# A minibinder on the surface of a PII-like protein

The binder covers a mixed surface on a nitrogen regulatory protein PII-like protein from Gammaproteobacteria. A helix bearing both basic and acidic side chains lies among polar loops and strands that offer a small hydrophobic patch and further charges.

Target sequence: MKEIKAYIRAHRTDAVIDALTALPDLPAIAVVPLKEIAHGVDGGRLRTVDMVKLEIDVADAQVEPVVDALLAAARTGAGHPGDGKIQISDVAASVDIASGRRV

Starting 90-residue minibinder: QSMTTEERLALAEELLARHEAALKDPEDDEAEDRAKGNIQFLKRYIRLLKTGKGYVVEPEVRLASAERHAEEAEESAARRRAARGGRRRQ

Structure prediction before any mutation:
């Protein structure tokens, strides 16, 4: 099992959710709005960028389709610096709260 | 936080018009994409508020972001107009 974290521009949220919900076997998607602070671009002034973090738990086979959908929908235009990032990590264990079952 | 549905609708319709205007003269393709994304959100939110149909992710956060983006676009357009008007005839 993998966890996918995607950091995307806030204004791309609808397009990304549409792309993800179009996939077969749709995973649950956690949505966390946030502000990203960037350093030192204008003589050291800090800037905030409106972003959204998506957290998606997927089977190993679903990683590539989900990443492809994220990339296609999250780019602004053909892609610009600051459009975000996708991080893929192993999930060592998962426990269902309702049942206590371990994965 | 405590806006009525009517107040939310009025704000969303105001912001939609502002982003549609920004789309007529965007600073660059990144600004154009941002205006289009905000328009998509605002249209969905207006439909949700009027009809109860549809789905919108985190509408209060998205409204605040759309408002800041509209202000930024309007400031940019004003600077670009001033720069064009300040260059006397050529």
């Amino acid at each position: 099992m993998k966890e996918i974290k995607a950091y995307i521009r806030a204004h791309r949220t609808d397009a990304v959710i549409d792309a993800l919900t179009a996939l077969p076997d749709l995973p649950a998607i956690a949505v966390v709005p946030l502000k990203e602070i960037a350093h030192g671009v204008d003589g050291g002034r800090l800037r905030t960028v409106d972003m959204v973090k998506l957290e998606i738990d997927v089977a190993d086979a679903q990683v590539e389709p989900v990443v492809d959908a994220l990339l296609a929908a999250a780019r602004t235009g053909a892609g610009h610096p600051g459009d975000g990032k996708i991080q893929i990590s192993d999930v060592a264990a998962s426990v269902d709260i309702a049942s206590g079952r371990r994965v | 936080q405590s806006m009525t549905t009517e107040e939310r609708l009025a704000l969303a319709e105001e912001l939609l018009a502002r982003h549609e205007a920004a789309l007529k003269d965007p600073e660059d393709d990144e600004a154009e994409d941002r205006a289009k994304g905000n328009i998509q959100f605002l249209k969905r939110y207006i439909r949700l508020l009027k009809t109860g149909k549809g789905y919108v992710v985190e509408p209060e956060v998205r409204l605040a972001s759309a408002e800041r983006h509209a202000e930024e676009a309007e400031e940019s357009a004003a600077r670009r107009r001033a720069a064009r008007g300040g260059r006397r005839r050529q």

All structures and outcomes here are computed, and none has been confirmed by experiment. Each candidate is one edit to the template, the best binder design so far.

## 1. Val61Ala

Val61, in binder helix 3, rests against target Pro33. Owing to Val61Ala, the modelled complex strengthens, and this candidate becomes the template.

Alanine still reaches Pro33, while binder His69 gains a hydrogen bond to target Asp50. The smaller side chain may let the helix settle better against the strands.

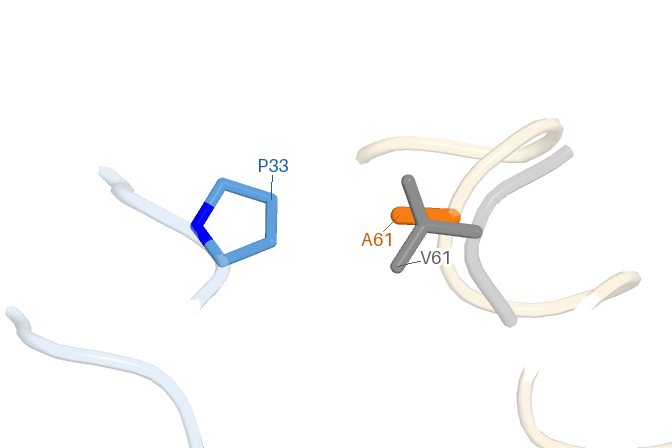
Val61Ala beside target Pro33, with the old side chain in gray, the new one in orange and target residues in blue. Throughout, dashed lines are the polar contacts of just the one model drawn; only those that persist from model to model count as bonds in the text.

## 2. Arg62Asn

Binder Arg62, in helix 3, lies against target Ala10, hydrogen-bonds to its backbone and forms a salt bridge with Asp14. The Arg62Asn variant is predicted to bind far less avidly than the template.

The complex cannot be placed with confidence, so its contacts are unknown. Short, neutral asparagine presumably cannot replace arginine's reach and charge.

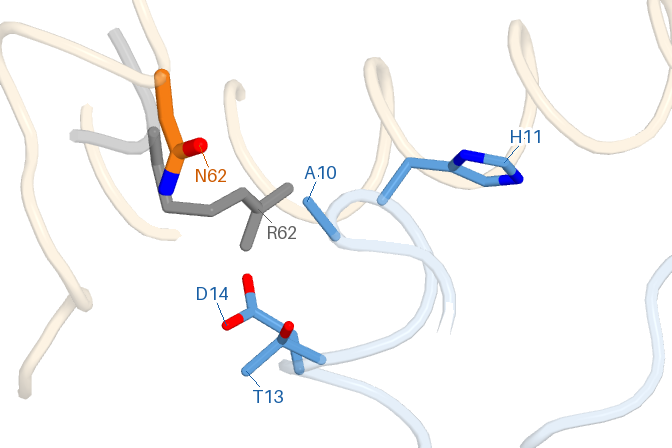
Arg62Asn with target Ala10, His11, Thr13 and Asp14.

## 3. His69Tyr

Farther along helix 3, binder His69 hydrogen-bonds to target Asp50. His69Tyr makes for a far better predicted binder and is carried forward.

Tyrosine lies against Asp50 and hydrogen-bonds to its backbone. Binder Arg68 gains hydrogen bonds to target Thr48, although binder Arg44 loses a salt bridge to target Asp14. The larger ring probably helps secure the helix along this strand.

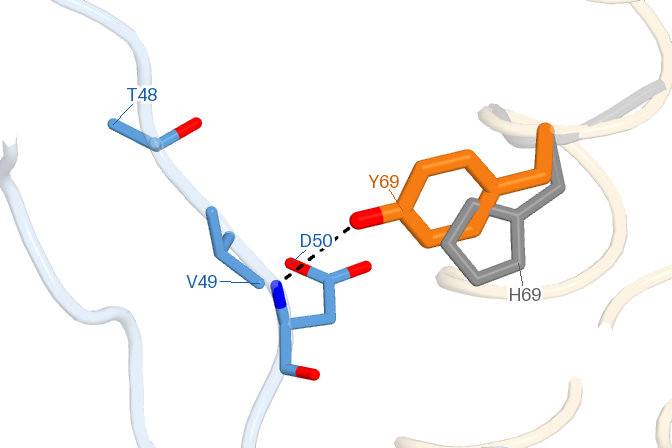
His69Tyr with target Thr48, Val49 and Asp50.

## 4. Phe41Tyr

Phe41, in binder helix 2, only grazes target Asp14. Phe41Tyr is expected to leave the binder holding the target less tightly, so phenylalanine stays.

Tyrosine makes the same marginal contact, which leaves the loss unexplained.

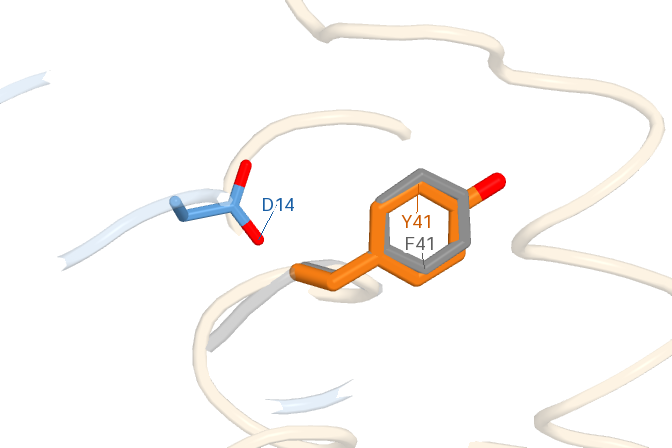
Phe41Tyr with target Asp14.

## 5. Asp33Glu

Binder Asp33, in helix 2, hydrogen-bonds to target His11, forms a salt bridge with Arg12 and touches Thr76. The thing to know about Asp33Glu is that it weakens the computed interaction.

Glutamate contacts target Thr76 and Gly77 but loses the polar bonds. Its extra methylene apparently carries the same charge out of position.

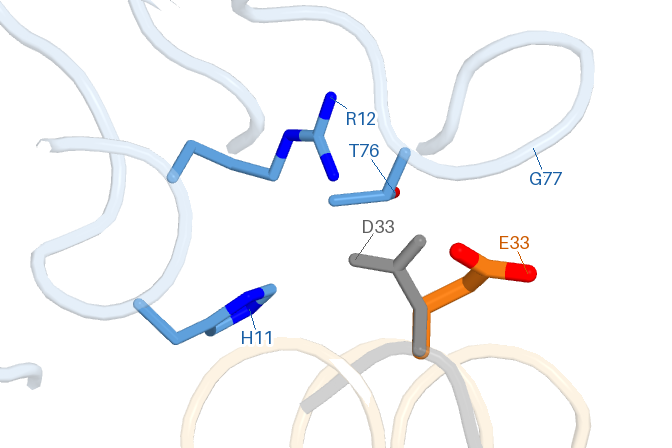
Asp33Glu with target His11, Arg12, Thr76 and Gly77.

## 6. Asn38Gln

Asn38, in binder helix 2, scarcely reaches target His11. For Asn38Gln, the prediction is strongly unfavorable.

Glutamine is just as peripheral. Elsewhere, binder Tyr69 adds a hydrogen bond to target Asp50, but binder Ala61 and Arg62 lose hold of target Pro33 and Ala10, respectively. The longer side chain may disturb how the binder sits.

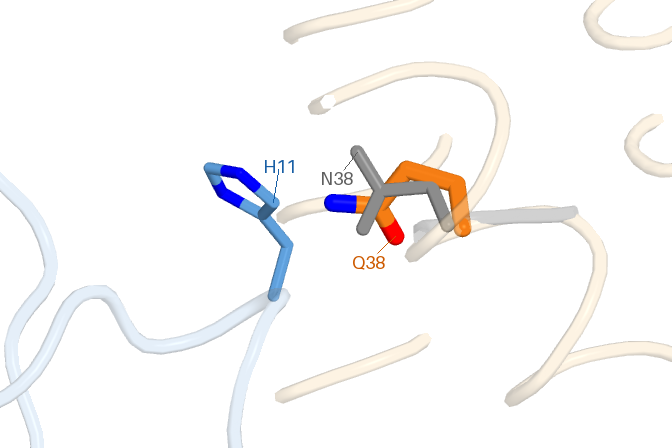
Asn38Gln with target His11.

## 7. Glu30Lys

Binder Glu30, in helix 2, forms a salt bridge with target Arg9 and rests on His80, close to the like-charged Asp83. Owing to Glu30Lys, the modelled complex weakens greatly.

Lysine keeps the His80 contact but puts a positive charge beside Arg9, probably turning attraction into repulsion.

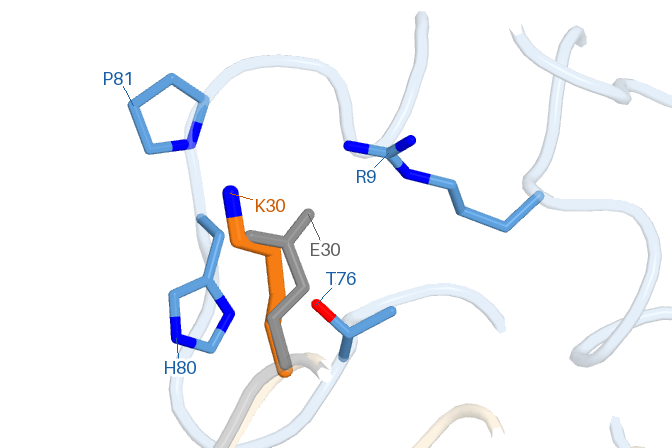
Glu30Lys with target Arg9, Thr76, His80 and Pro81.

## 8. Asp33Ser

The template retains Asp33, which engages target His11, Arg12 and Thr76. The Asp33Ser variant is expected to bind much less avidly than the template.

Serine keeps only the Thr76 contact, and binder Arg68 loses its hydrogen bonds to target Thr48. A hydroxyl seems a poor substitute for a carboxylate beside Arg12.

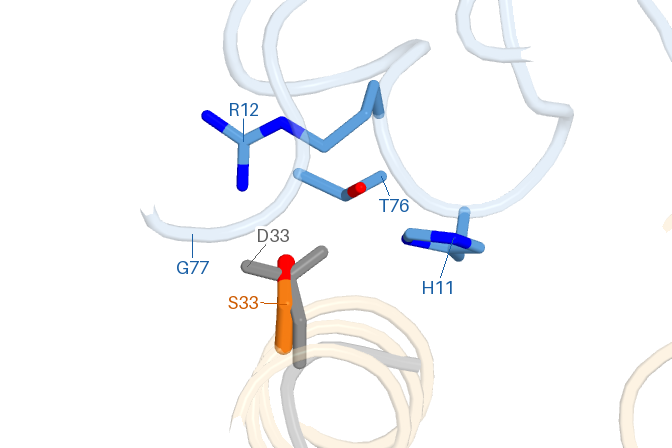
Asp33Ser with target His11, Arg12, Thr76 and Gly77.

## 9. Arg62Val

Binder Arg62 links the backbone of target Ala10 with the side chain of Asp14. Against this target, Arg62Val makes for a far worse predicted binder.

Valine merely brushes Ala10. Its side chain can form neither the hydrogen bond nor the salt bridge, which likely explains the loss.

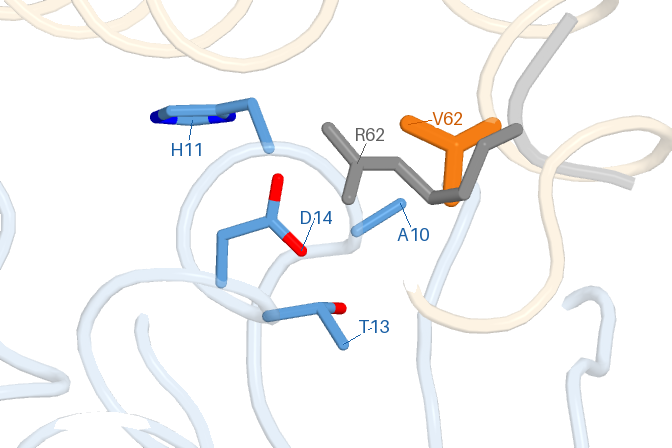
Arg62Val with target Ala10, His11, Thr13 and Asp14.

## 10. Asp33Ala

This edit removes the binder carboxylate that meets target His11 and Arg12. Asp33Ala is predicted to leave the binder attached less tightly.

Alanine touches only target Thr76, again suggesting that aspartate's polar bonds matter. Unlike the serine variant, this one preserves binder Arg68's bonds to target Thr48, perhaps accounting for its smaller loss.

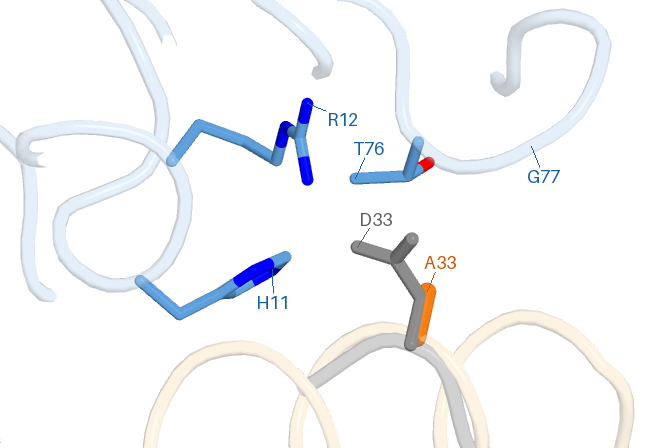
Asp33Ala with target His11, Arg12, Thr76 and Gly77.

## 11. Glu58Ala

Glu58, in the binder loop before helix 3, leans on target Pro33. The point about Glu58Ala is that it leaves the computed interaction about the same, and the template stands.

Alanine hardly reaches Pro33, so glutamate probably adds little on balance here.

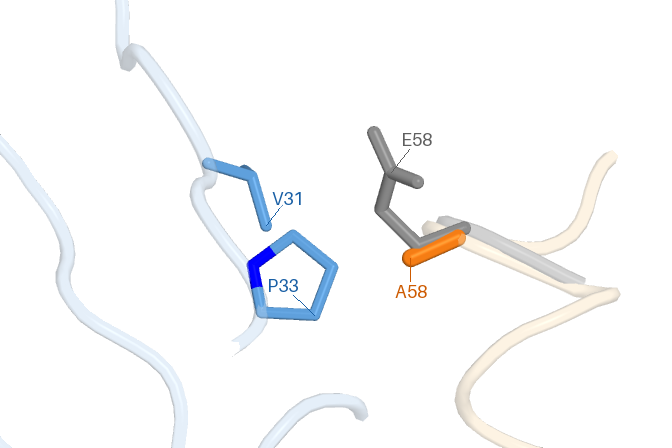
Glu58Ala with target Val31 and Pro33.

## 12. Arg34Ile

Binder Arg34, in helix 2, lies against target His11 and near the similarly positive Arg9. For Arg34Ile, the prediction is essentially no effect, and arginine stays.

Isoleucine keeps the His11 contact without the like-charge pairing, and helix 2 gains contacts with target Thr76 and Gly77. However, binder Arg68 and Tyr69 lose hydrogen bonds to target Thr48 and Asp50. These changes may cancel.

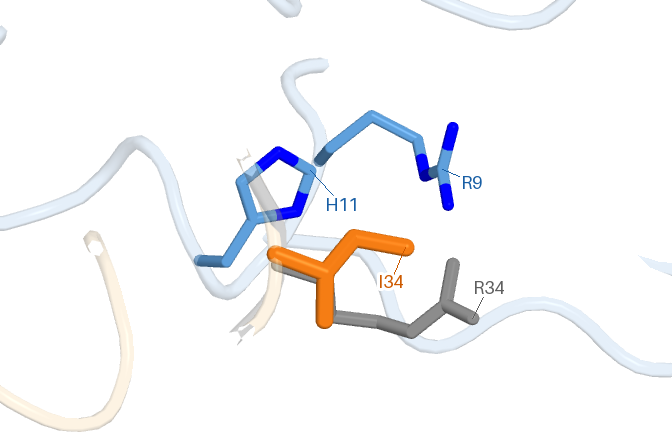
Arg34Ile with target Arg9 and His11.

## 13. Glu30Trp

Binder Glu30 pairs with target Arg9 and touches His80. Owing to Glu30Trp, the predicted complex weakens.

Tryptophan spreads over target Arg9, Thr76 and His80, but broader contact apparently cannot repay the lost salt bridge. Its lack of positive charge may explain why it costs less than lysine.

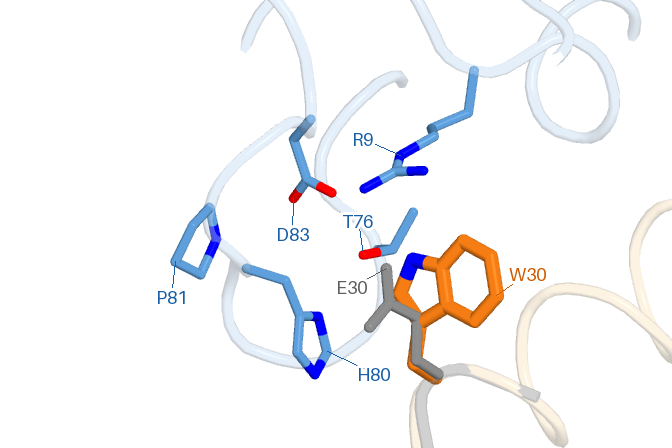
Glu30Trp with target Arg9, Thr76, His80, Pro81 and Asp83.

## 14. Ser65Lys

Ser65, in binder helix 3, sits against target Asp50 and hydrogen-bonds to it. The Ser65Lys variant is predicted to bind far less avidly than the template.

No reliable bound arrangement emerges. Although lysine complements aspartate in charge, it may be too long for this close approach.

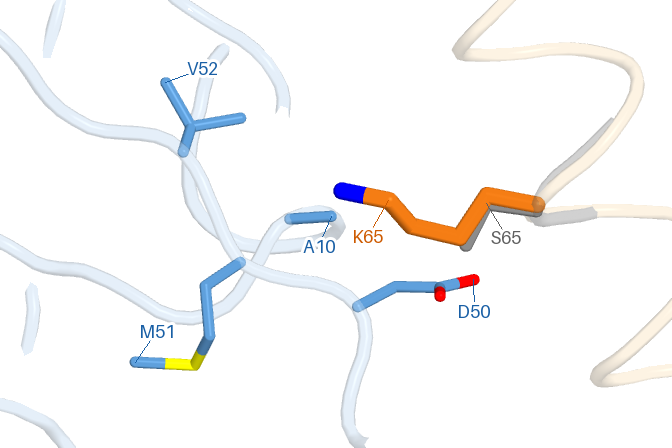
Ser65Lys, laid onto the template's pose, with target Ala10, Asp50, Met51 and Val52.

## 15. Ser65Glu

Here an acidic side chain replaces the binder serine bonded to target Asp50. Ser65Glu makes for a much worse computed binder.

The binder's placement is again uncertain. Repulsion from Asp50 is plausible, but because both charges fare badly, added bulk or loss of serine's hydrogen bond is the likelier shared cause.

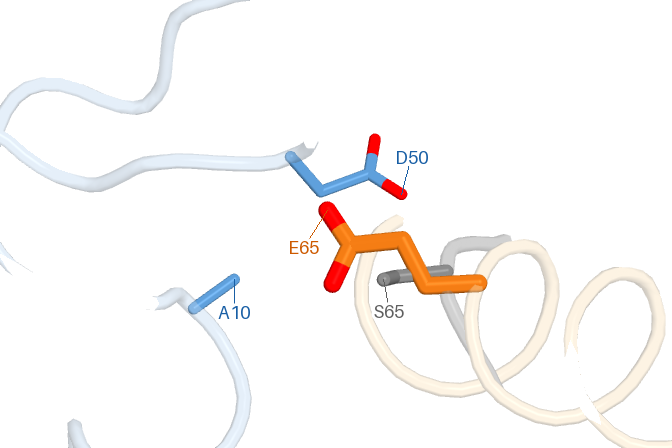
Ser65Glu with target Ala10 and Asp50.

## 16. Glu58Leu

In the binder loop, Glu58 contacts only target Pro33. Glu58Leu is expected to leave the binder gripping the target more tightly, and this candidate becomes the template.

Leucine nestles against target Val31, Pro33 and Val52. Since alanine changes little here, the gain probably comes from covering this hydrophobic patch rather than simply removing a charge.

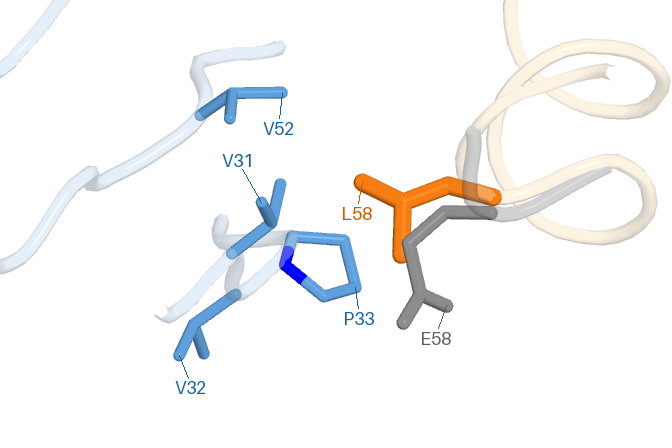
Glu58Leu with target Val31, Val32, Pro33 and Val52.

## 17. Arg62Tyr

An aromatic side chain replaces the binder arginine that bonds to target Ala10 and Asp14. The thing to know about Arg62Tyr is that it greatly weakens the modelled interaction, so arginine stays.

Tyrosine hydrogen-bonds to target Thr13 and lies against Thr13 and Val52. Meanwhile, binder Val57 loses target Thr13 and Ile17, and binder Leu58 loses Val52. Like asparagine and valine, tyrosine lacks a charge for Asp14, and its ring may also crowd the loop.

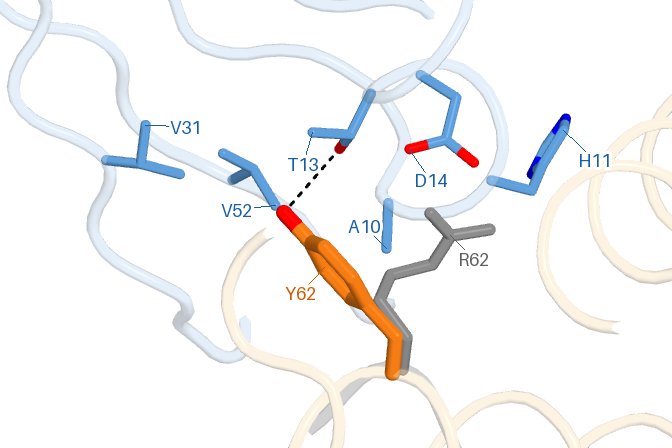
Arg62Tyr with target Ala10, Thr13, Asp14, Val31 and Val52.

## What this target wants from a binder

The best design combines Val61Ala, His69Tyr and Glu58Leu. It is predicted to bind far better than the starting design, with a confidently modelled interface.

Final sequence: QSMTTEERLALAEELLARHEAALKDPEDDEAEDRAKGNIQFLKRYIRLLKTGKGYVVLPEARLASAERYAEEAEESAARRRAARGGRRRQ

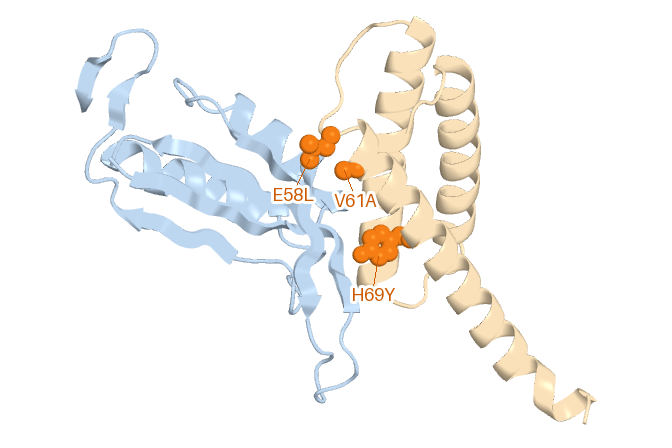
The whole final complex, with the target in pale blue, the binder in pale orange and the side chains that differ from the start as orange spheres.

The predictions favor precisely placed charges: binder Glu30 against target Arg9, binder Asp33 against target His11 and Arg12, and binder Arg62 between the target's Ala10 backbone and Asp14. Over the target's hydrophobic patch of Val31, Pro33 and Val52, they favor nonpolar side chains of fitting size, with leucine at binder position 58 beside Val57 and a small alanine at 61. Around target Asp50, they favor a compact serine at binder position 65 and a tyrosine at 69, alongside the salt bridge from Arg68.

Binder position 34 tolerates isoleucine, but peripheral positions are not always free, as Asn38Gln and Phe41Tyr show. The predictions argue against reversing or removing the charge at 30, lengthening or neutralizing Asp33, trading Arg62 for a neutral residue, and placing a long charged side chain at 65.